Client: The target is an enoyl-CoA hydratase from Actinomycetota, possibly just one domain: MITTEIRGEVGVIALDRHERRNALDVEHCVALRKAVVELGPRVRALVITGRGTSFCAGADLRGVHGDGFRTALYDALHSITAVPVPVLAAVNGPAIGAGTQLAIACDLRVAAPSAVFAVPTARNGLVVDPWTVRRLALLAGGGAARAMLLGCDRLDAGLAFHRGLVDRLGDLDAALEWAAEIAEFAPSSLKYSKQALDTLFEGAPWDSTLDTAFEDSWPKEASK

The starting design is a 64-residue minibinder: MRVDVYYKVYPEPDGAELQLRVVVSEGDDEEEYLYEQHYDGEDEELLRLIRDYTEDAVRAFRKR

Predicted structure:
Amino acid sequence: MITTEIRGEVGVIALDRHERRNALDVEHCVALRKAVVELGPRVRALVITGRGTSFCAGADLRGVHGDGFRTALYDALHSITAVPVPVLAAVNGPAIGAGTQLAIACDLRVAAPSAVFAVPTARNGLVVDPWTVRRLALLAGGGAARAMLLGCDRLDAGLAFHRGLVDRLGDLDAALEWAAEIAEFAPSSLKYSKQALDTLFEGAPWDSTLDTAFEDSWPKEASK
Amino acid sequence: MRVDVYYKVYPEPDGAELQLRVVVSEGDDEEEYLYEQHYDGEDEELLRLIRDYTEDAVRAFRKR
């Protein structure tokens, strides 16, 4: 199940499927997307975390679930990149496969000592989509992305922090504290920067609405 | 109804990774279900996960 709560100006979304270590399926992806879309307008920042010992330890990959799973997963991940507030992943433990995809869809990652990142699709003859490959390489560096995708290597919290995949080391409380600080910043500035970074990451054409947002964020110049 | 279950376990410093493939068939109808799951590395959890995912696969097949 996906649970939600609001703590001041911060929304908290928790994966809470203990018996499967928060592994994602179609139903949980749909619920996650719904939580992001519904909570985002009510808060200034979001924190996504797992309950128990894992962040998200796996996923359904193929079959009847698999026909809808990729769509449901990427709809959820897109909702995270599209929501106009910062989203922090409080990575409380293993983030494996779709769990790493979820963590990198967030704007920022705060990792507990038990956090591990891996995309071991080569072990089962699968691949991840080009969005995942590109985003992983940009966040963690191309060397780490190659080690993870080709070598099925894992990054623990310390190495992930050293490589830039993780922004801070800490628990859920540390993530909530950082989110509360971010929630005090100017919403239009945060929205612009998030959209601009994601545009760069996706290789998309520069959106003219970003030019407008940039121009509107600064006082008018004397040359008007 | 025939259910074939295949799995591999990859040991890790903090547990293990299960790669699980469940093939459900009945007559000419067949479907493959794939799962990946990090777990604590203990036999009890492994067997529980295999059981639970196999049941999910059978349930999904019957809903087709």

Where do they meet?

Consultant: The binder's third strand pairs with the target's backbone along Ala57 to Gly63. Its first two strands face target Pro120, Arg123, Asn124 and Arg154, while its helix lies against target Arg20 and Arg21. All structures and outcomes here come from computation, with nothing measured.

Client: The first trial is E12L+Y53R. Binder Glu12, on the first strand, forms salt bridges with target Arg123 and Arg154, and binder Tyr53, on the helix, rests against target Arg20. What is the predicted verdict?

Consultant: Detrimental. No reliable binding arrangement emerges. Leucine cannot form salt bridges, and the new arginine may repel target Arg20, but this trial cannot separate those effects.

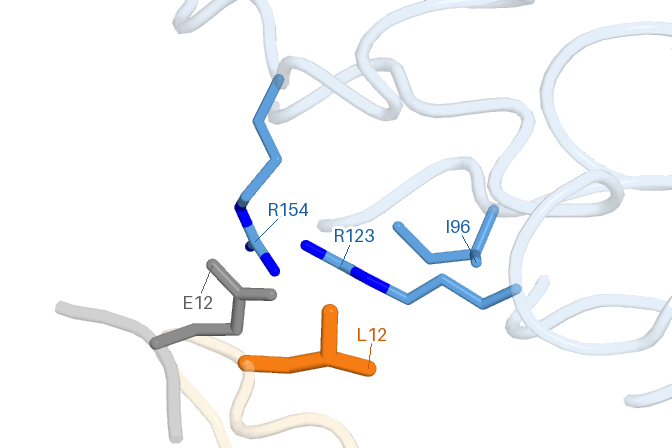
E12L beside target Ile96, Arg123 and Arg154, with the old side chain gray, the new one orange and target residues blue. Here and below, any dashes link polar atoms that lie close in one sampled model; the text goes by what most predictions agree on, which may be fewer bonds.

Client: Next is Y39S. Binder Tyr39, on the third strand, only grazes target Arg21. Is the variant predicted to bind worse than the current lead?

Consultant: No, about the same, so the starting design stays. Serine also just brushes Arg21, suggesting that the ring contributes little at this stage. Elsewhere, binder Tyr33 gains contact with target Arg62, while binder Glu17 loses target Pro120 and Arg123.

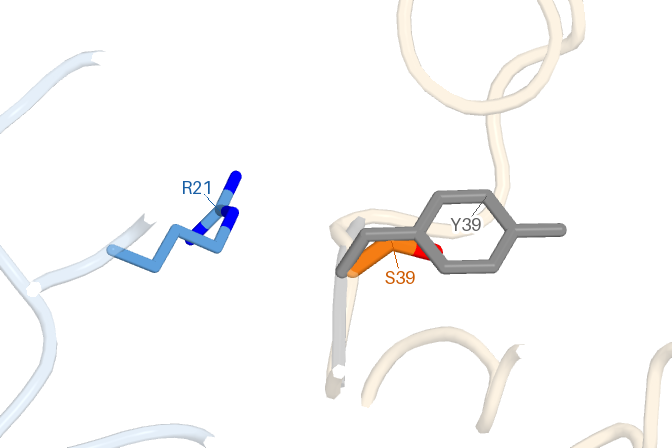
Y39S beside target Arg21.

Client: E12D shortens the binder glutamate that reaches target Arg123 and Arg154. Would you expect a stronger or weaker binder?

Consultant: Weaker, with no dependable pose. The charge is unchanged, so reach probably matters: aspartate is one carbon shorter.

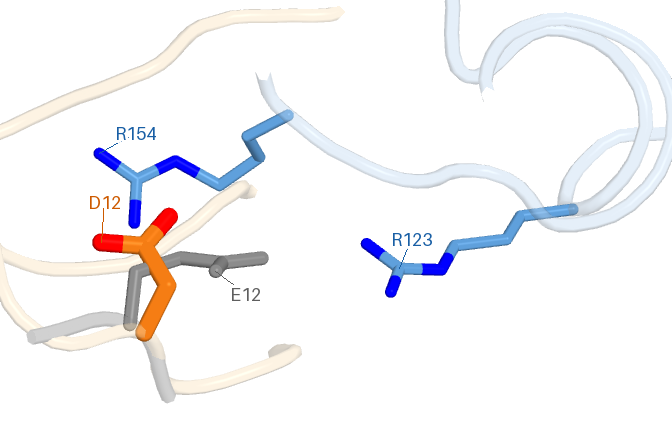
E12D beside target Arg123 and Arg154.

Client: Y53D puts an acid where the binder's tyrosine lies against target Arg20. Does the modelled binder become less sticky?

Consultant: Yes, less sticky, and its placement becomes uncertain. An acid might seem to suit arginine, but it gives up the ring's broad surface, and target Asp60 is nearby to repel it.

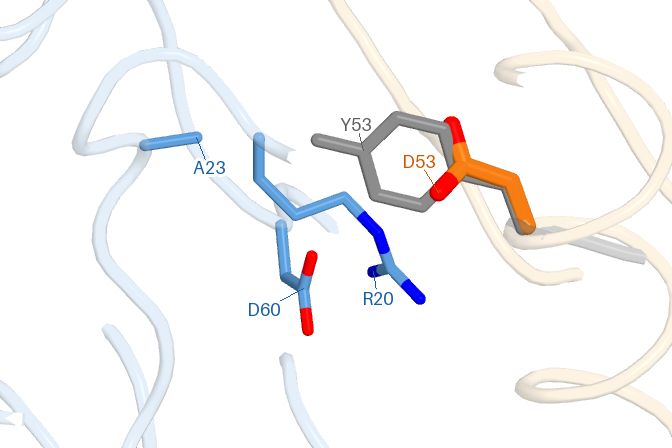
Y53D laid onto the earlier design's pose, with target Arg20, Ala23 and Asp60.

Client: Binder His38, on the third strand, makes a backbone hydrogen bond with target Ala57 and sits against Ala57, Pro94 and Ile96. What is the computed verdict on H38F?

Consultant: Beneficial, and this becomes the current lead. Phenylalanine keeps those contacts, although binder Asp40 loses its salt bridge with target Arg21. The patch is nonpolar, so it probably prefers a hydrocarbon ring to histidine, whose nitrogens need polar partners.

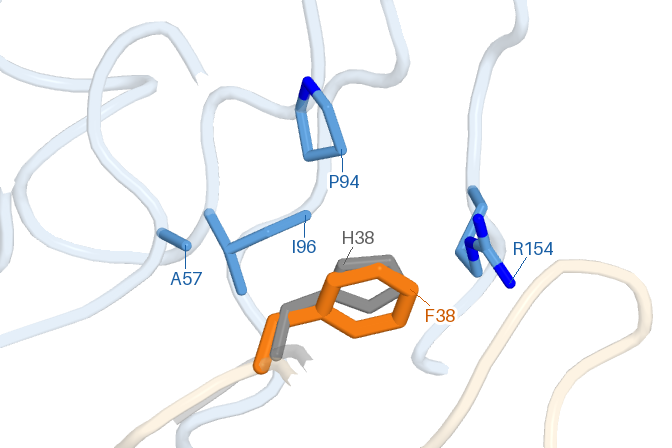
H38F beside target Ala57, Pro94, Ile96 and Arg154.

Client: Now Y53R alone, replacing the binder ring that rests on target Arg20. Is predicted binding worse than the current lead's?

Consultant: Yes, far worse, with no trustworthy pose. Both charges have now fared poorly here, which suggests the ring itself matters. Arginine may also be repelled by target Arg20.

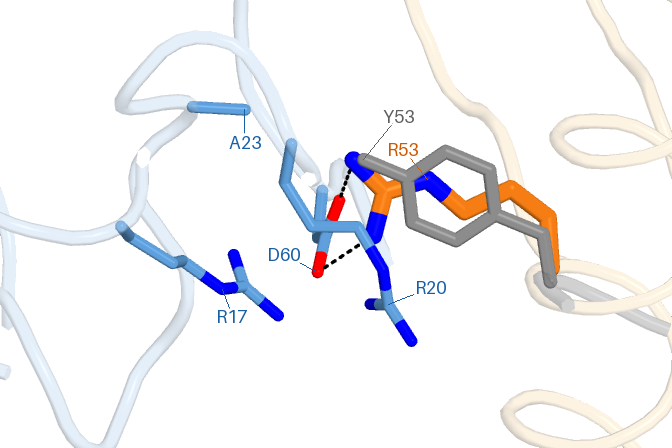
Y53R beside target Arg17, Arg20, Ala23 and Asp60.

Client: Y39V revisits the binder tyrosine that skims target Arg21. Stronger or weaker in the prediction?

Consultant: Weaker. Valine touches Arg21 just as lightly, and binder Asp40 even regains its salt bridge to that residue. The contacts don't explain this result.

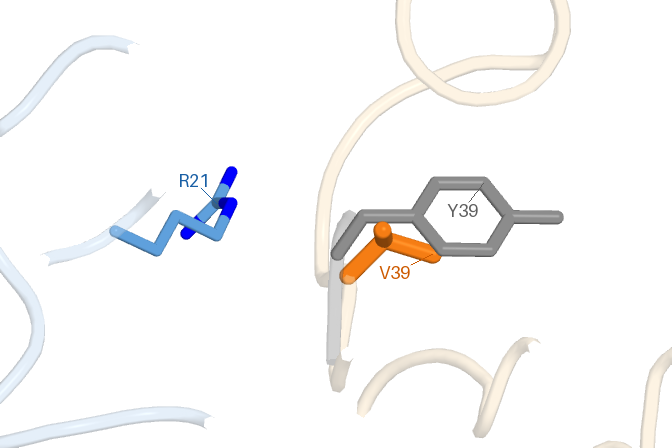
Y39V beside target Arg21.

Client: F38Y adds a hydroxyl to the binder ring lying on target Ala57, Pro94 and Ile96. Is the binder expected to become less sticky?

Consultant: Yes, less sticky. Tyrosine keeps the packing and backbone bond and adds a hydrogen bond to target Arg154. That bond may not repay the cost of taking the hydroxyl out of water, consistent with this patch preferring phenylalanine to histidine.

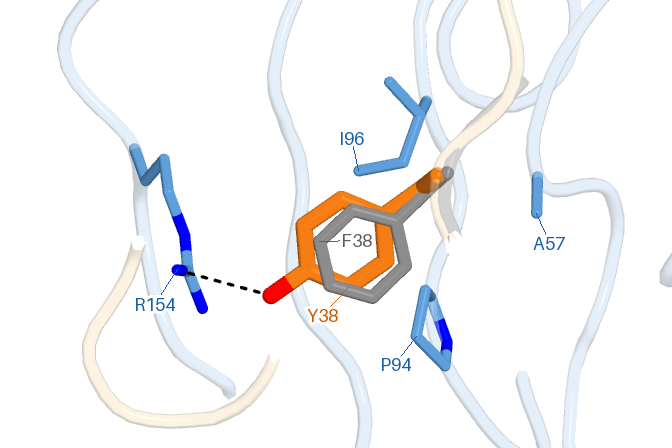
F38Y beside target Ala57, Pro94, Ile96 and Arg154.

Client: Binder Tyr10, on the first strand, leans on target Arg123. What is the predicted verdict on Y10R?

Consultant: Detrimental. The new arginine still touches Arg123 but brings positive charges together, and binder Glu17 loses its salt bridge to that residue. Repulsion probably outweighs the packing that binder Gln37 gains on target Arg20.

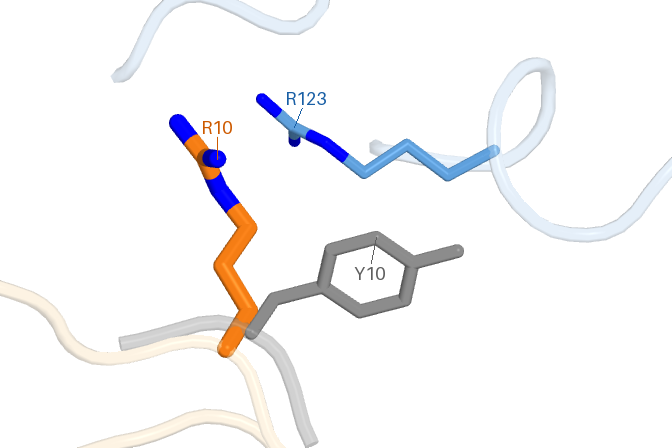
Y10R beside target Arg123.

Client: Binder Gln37, on the third strand, hydrogen-bonds to the backbone of target Arg20. Does Q37R bind worse than the current lead in the model?

Consultant: Yes, worse, and no convincing complex forms. A long, positive side chain is probably hard to accommodate between the paired strands and target Arg20 and Arg21.

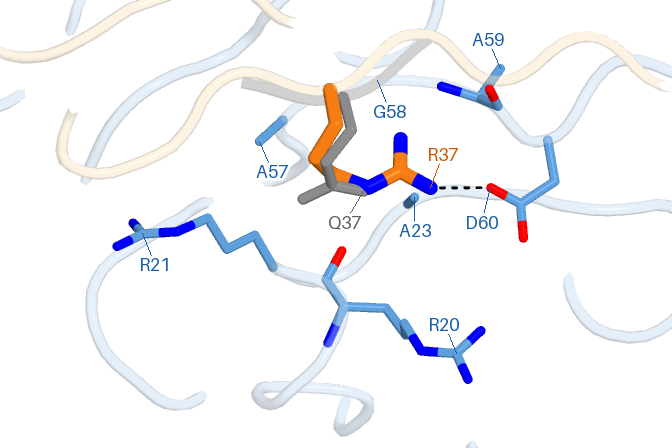
Q37R beside target Arg20, Arg21, Ala23 and Ala57 through Asp60.

Client: F38I swaps the binder's ring on target Ala57, Pro94 and Ile96 for a branched hydrocarbon. Would you expect stronger or weaker binding?

Consultant: Much weaker, with the pose left uncertain. Being nonpolar is apparently not enough. Histidine, phenylalanine and tyrosine all settle on this patch, so a flat ring seems to be the shape that fits.

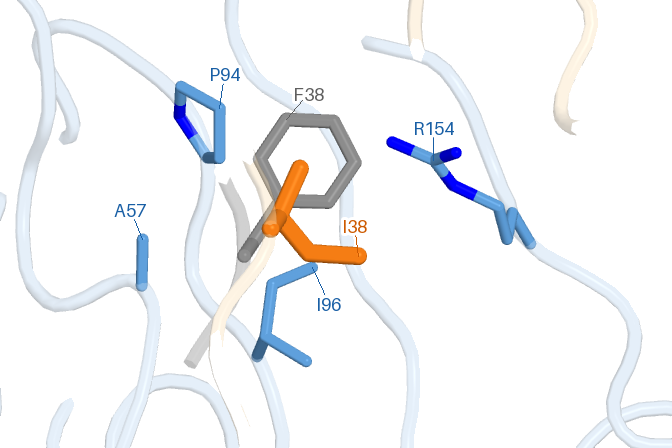
F38I beside target Ala57, Pro94, Ile96 and Arg154.

Client: E12Y+Q37N changes the binder glutamate paired with target Arg123 and Arg154, and the glutamine bonded to target Arg20's backbone. Is the result predicted to be less sticky?

Consultant: No, stickier, and both substitutions carry forward. Binder Tyr12 hydrogen-bonds to target Arg123 and lies against Arg154, while binder Asn37 keeps the backbone bond. On the binder's helix, Asp52 gains a salt bridge with target Arg20, though Arg48 also comes near that positive charge. Tyrosine may offer useful reach and surface, but this trial cannot credit either substitution alone.

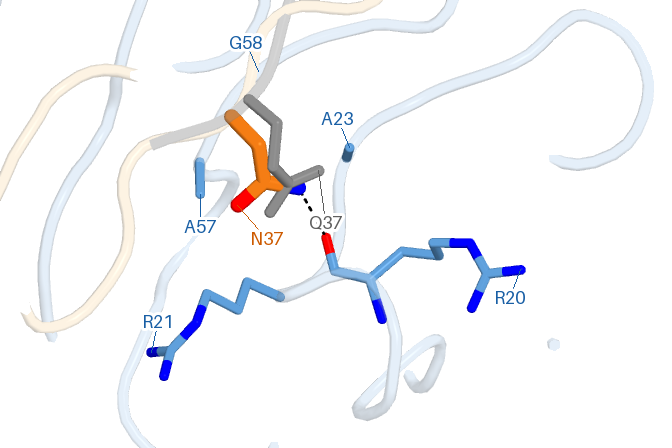
Q37N beside target Arg20, Arg21, Ala23, Ala57 and Gly58.

Client: Binder Glu17, on the second strand, touches target Pro120 and forms a salt bridge with Arg123. What is the computed verdict on E17F?

Consultant: Beneficial, giving a new current lead. Phenylalanine gives up the salt bridge but covers target Ile96 as well as Pro120, probably extending the nonpolar contact made by binder Phe38. Binder Tyr12 gains a hydrogen bond to target Cys152's backbone, and binder Pro13 meets target Arg154. Some third-strand contacts with target Leu61 to Gly63 are lost, while binder Glu32 gains a salt bridge with target Arg62.

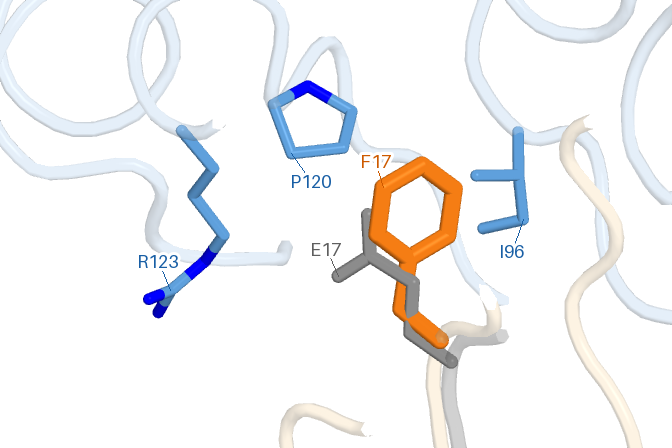
E17F beside target Ile96, Pro120 and Arg123.

Client: Y12E restores the original residue where binder Tyr12 contacts target Arg123, Cys152 and Arg154. Is predicted binding worse than the current lead's?

Consultant: Yes, worse. Glutamate forms a salt bridge with Arg154 but loses the tyrosine's hydrogen bonds and packing, and binder Pro13 loses contact too. This isolates position 12: in this design, a long ring with a polar tip seems to serve better than a complementary charge. Asn37's own contribution remains unknown.

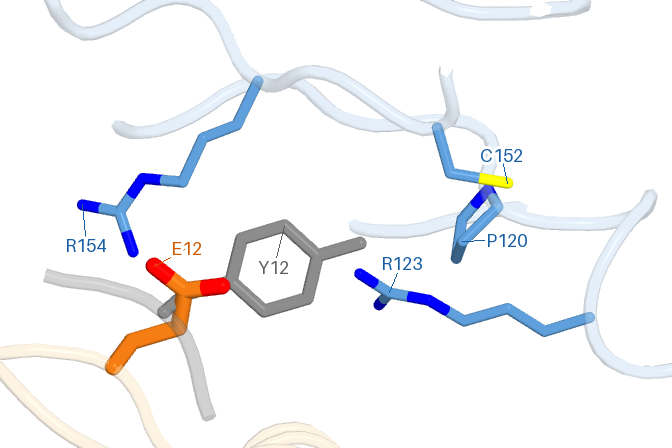
Y12E beside target Pro120, Arg123, Cys152 and Arg154.

Client: Binder Tyr35, on the third strand, lies against target Asp60. With Y35K, would you expect a stronger or weaker binder?

Consultant: Far weaker, with no credible pose. Lysine could in principle pair with Asp60, but target Arg17 and Arg20 are nearby, and a flexible chain probably cannot replace the ring's packing.

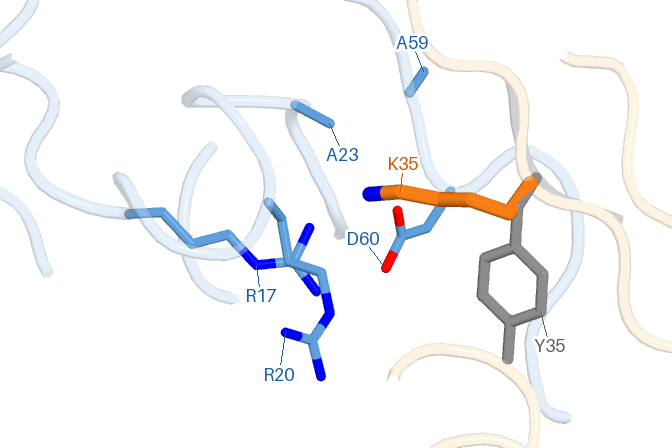
Y35K laid onto the earlier design's pose, with target Arg17, Arg20, Ala23, Ala59 and Asp60.

Client: Next is P13E+E36V. Binder Pro13, in a loop, touches target Arg154. Binder Glu36, on the third strand, pairs with target Ala59's backbone, touches Leu61 and hydrogen-bonds to Asn124. Does the modelled binder become less sticky?

Consultant: Yes, much less sticky. Binder Glu13 finds no stable partner. Binder Val36 keeps the backbone bond and sits against target Gly58, Ala59 and Leu61, but loses Asn124. Binder Asn37 and Tyr39 also lose their packing on target Arg21. A looser loop or the missing hydrogen bond could be responsible; neither substitution is tested alone.

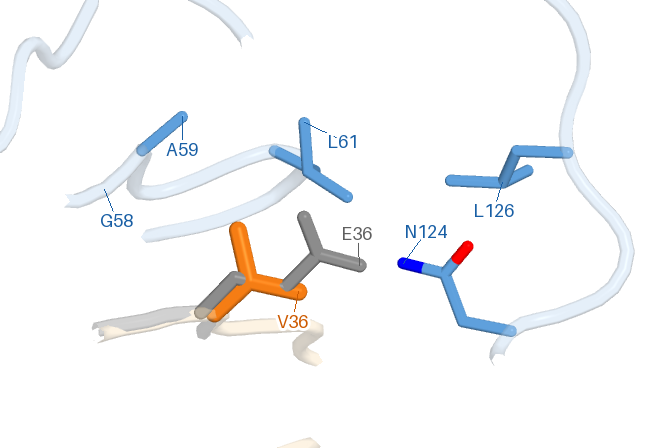
E36V beside target Gly58, Ala59, Leu61, Asn124 and Leu126.

Client: Binder Leu34, on the third strand, makes backbone hydrogen bonds with target Leu61 and Arg62 and rests against Arg62. What is the predicted verdict on L34F?

Consultant: Strongly detrimental. Phenylalanine packs against Leu61 instead, and only the backbone bond to Leu61 survives. Salt bridges from binder Glu32 to target Arg62 and from binder Asp56 to target Arg17 also disappear. The larger ring probably disturbs the strand pairing.

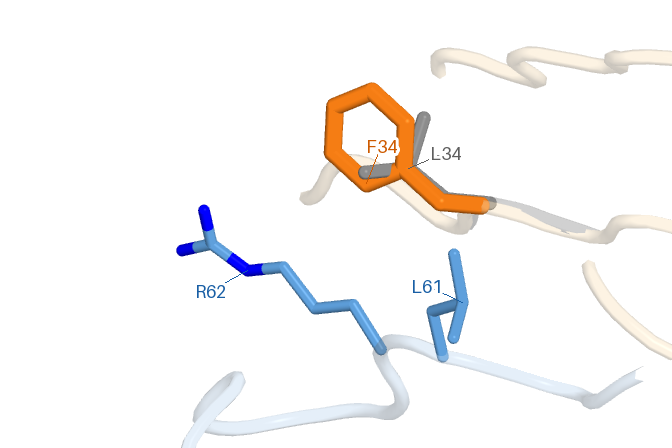
L34F beside target Leu61 and Arg62.

Client: F17M+Y53F changes the binder ring covering target Ile96 and Pro120, and the binder tyrosine that rests on target Arg20 and now hydrogen-bonds to Asp60. Is it predicted to bind worse than the current lead?

Consultant: Yes, far worse, with no reliable placement. Methionine lacks the flat ring, and phenylalanine lacks the hydroxyl for Asp60. Either loss could explain it, or both.

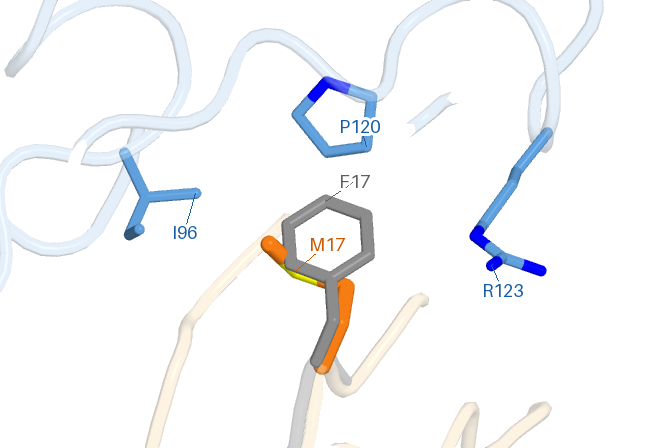
F17M beside target Ile96, Pro120 and Arg123.

Client: Which design comes out best overall?

Consultant: The one carrying E12Y+E17F+Q37N+H38F, which has a confidently modelled interface and is predicted to bind far better than the start: MRVDVYYKVYPYPDGAFLQLRVVVSEGDDEEEYLYENFYDGEDEELLRLIRDYTEDAVRAFRKR

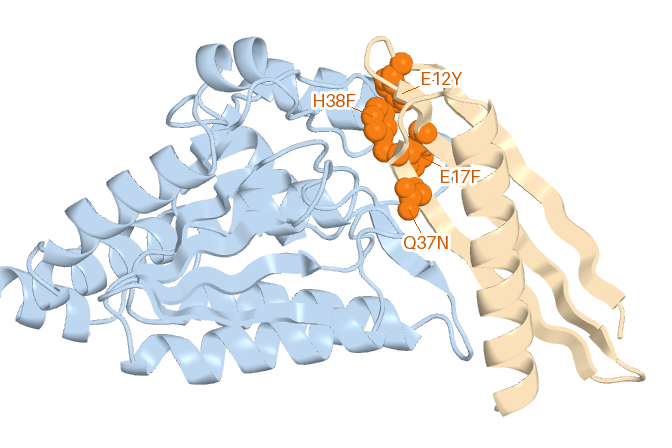
The final complex, with the target pale blue, the binder pale orange and the side chains that differ from the start as orange spheres.

Client: So what does this target want from a binder?

Consultant: The predictions favor a strand paired with target Ala57 to Arg62 through binder positions 34, 36 and 38, with leucine at 34 and tyrosine at 35. They favor phenylalanine at binder positions 17 and 38, covering target Ala57, Pro94, Ile96 and Pro120. Beside the target's arginines, they favor tyrosine at binder positions 10, 12 and 53, with an amide at 37 bonding to target Arg20's backbone. Binder Pro13 and Glu36 are worth keeping, though they are tested only together.

They disfavor positive side chains at binder positions 10, 35, 37 and 53, aspartate at 12 or 53, valine at 39, a bulky ring at 34, and a polar or branched residue at 38. Although this site is rich in arginine, well-fitted rings are repeatedly predicted to serve better than acids.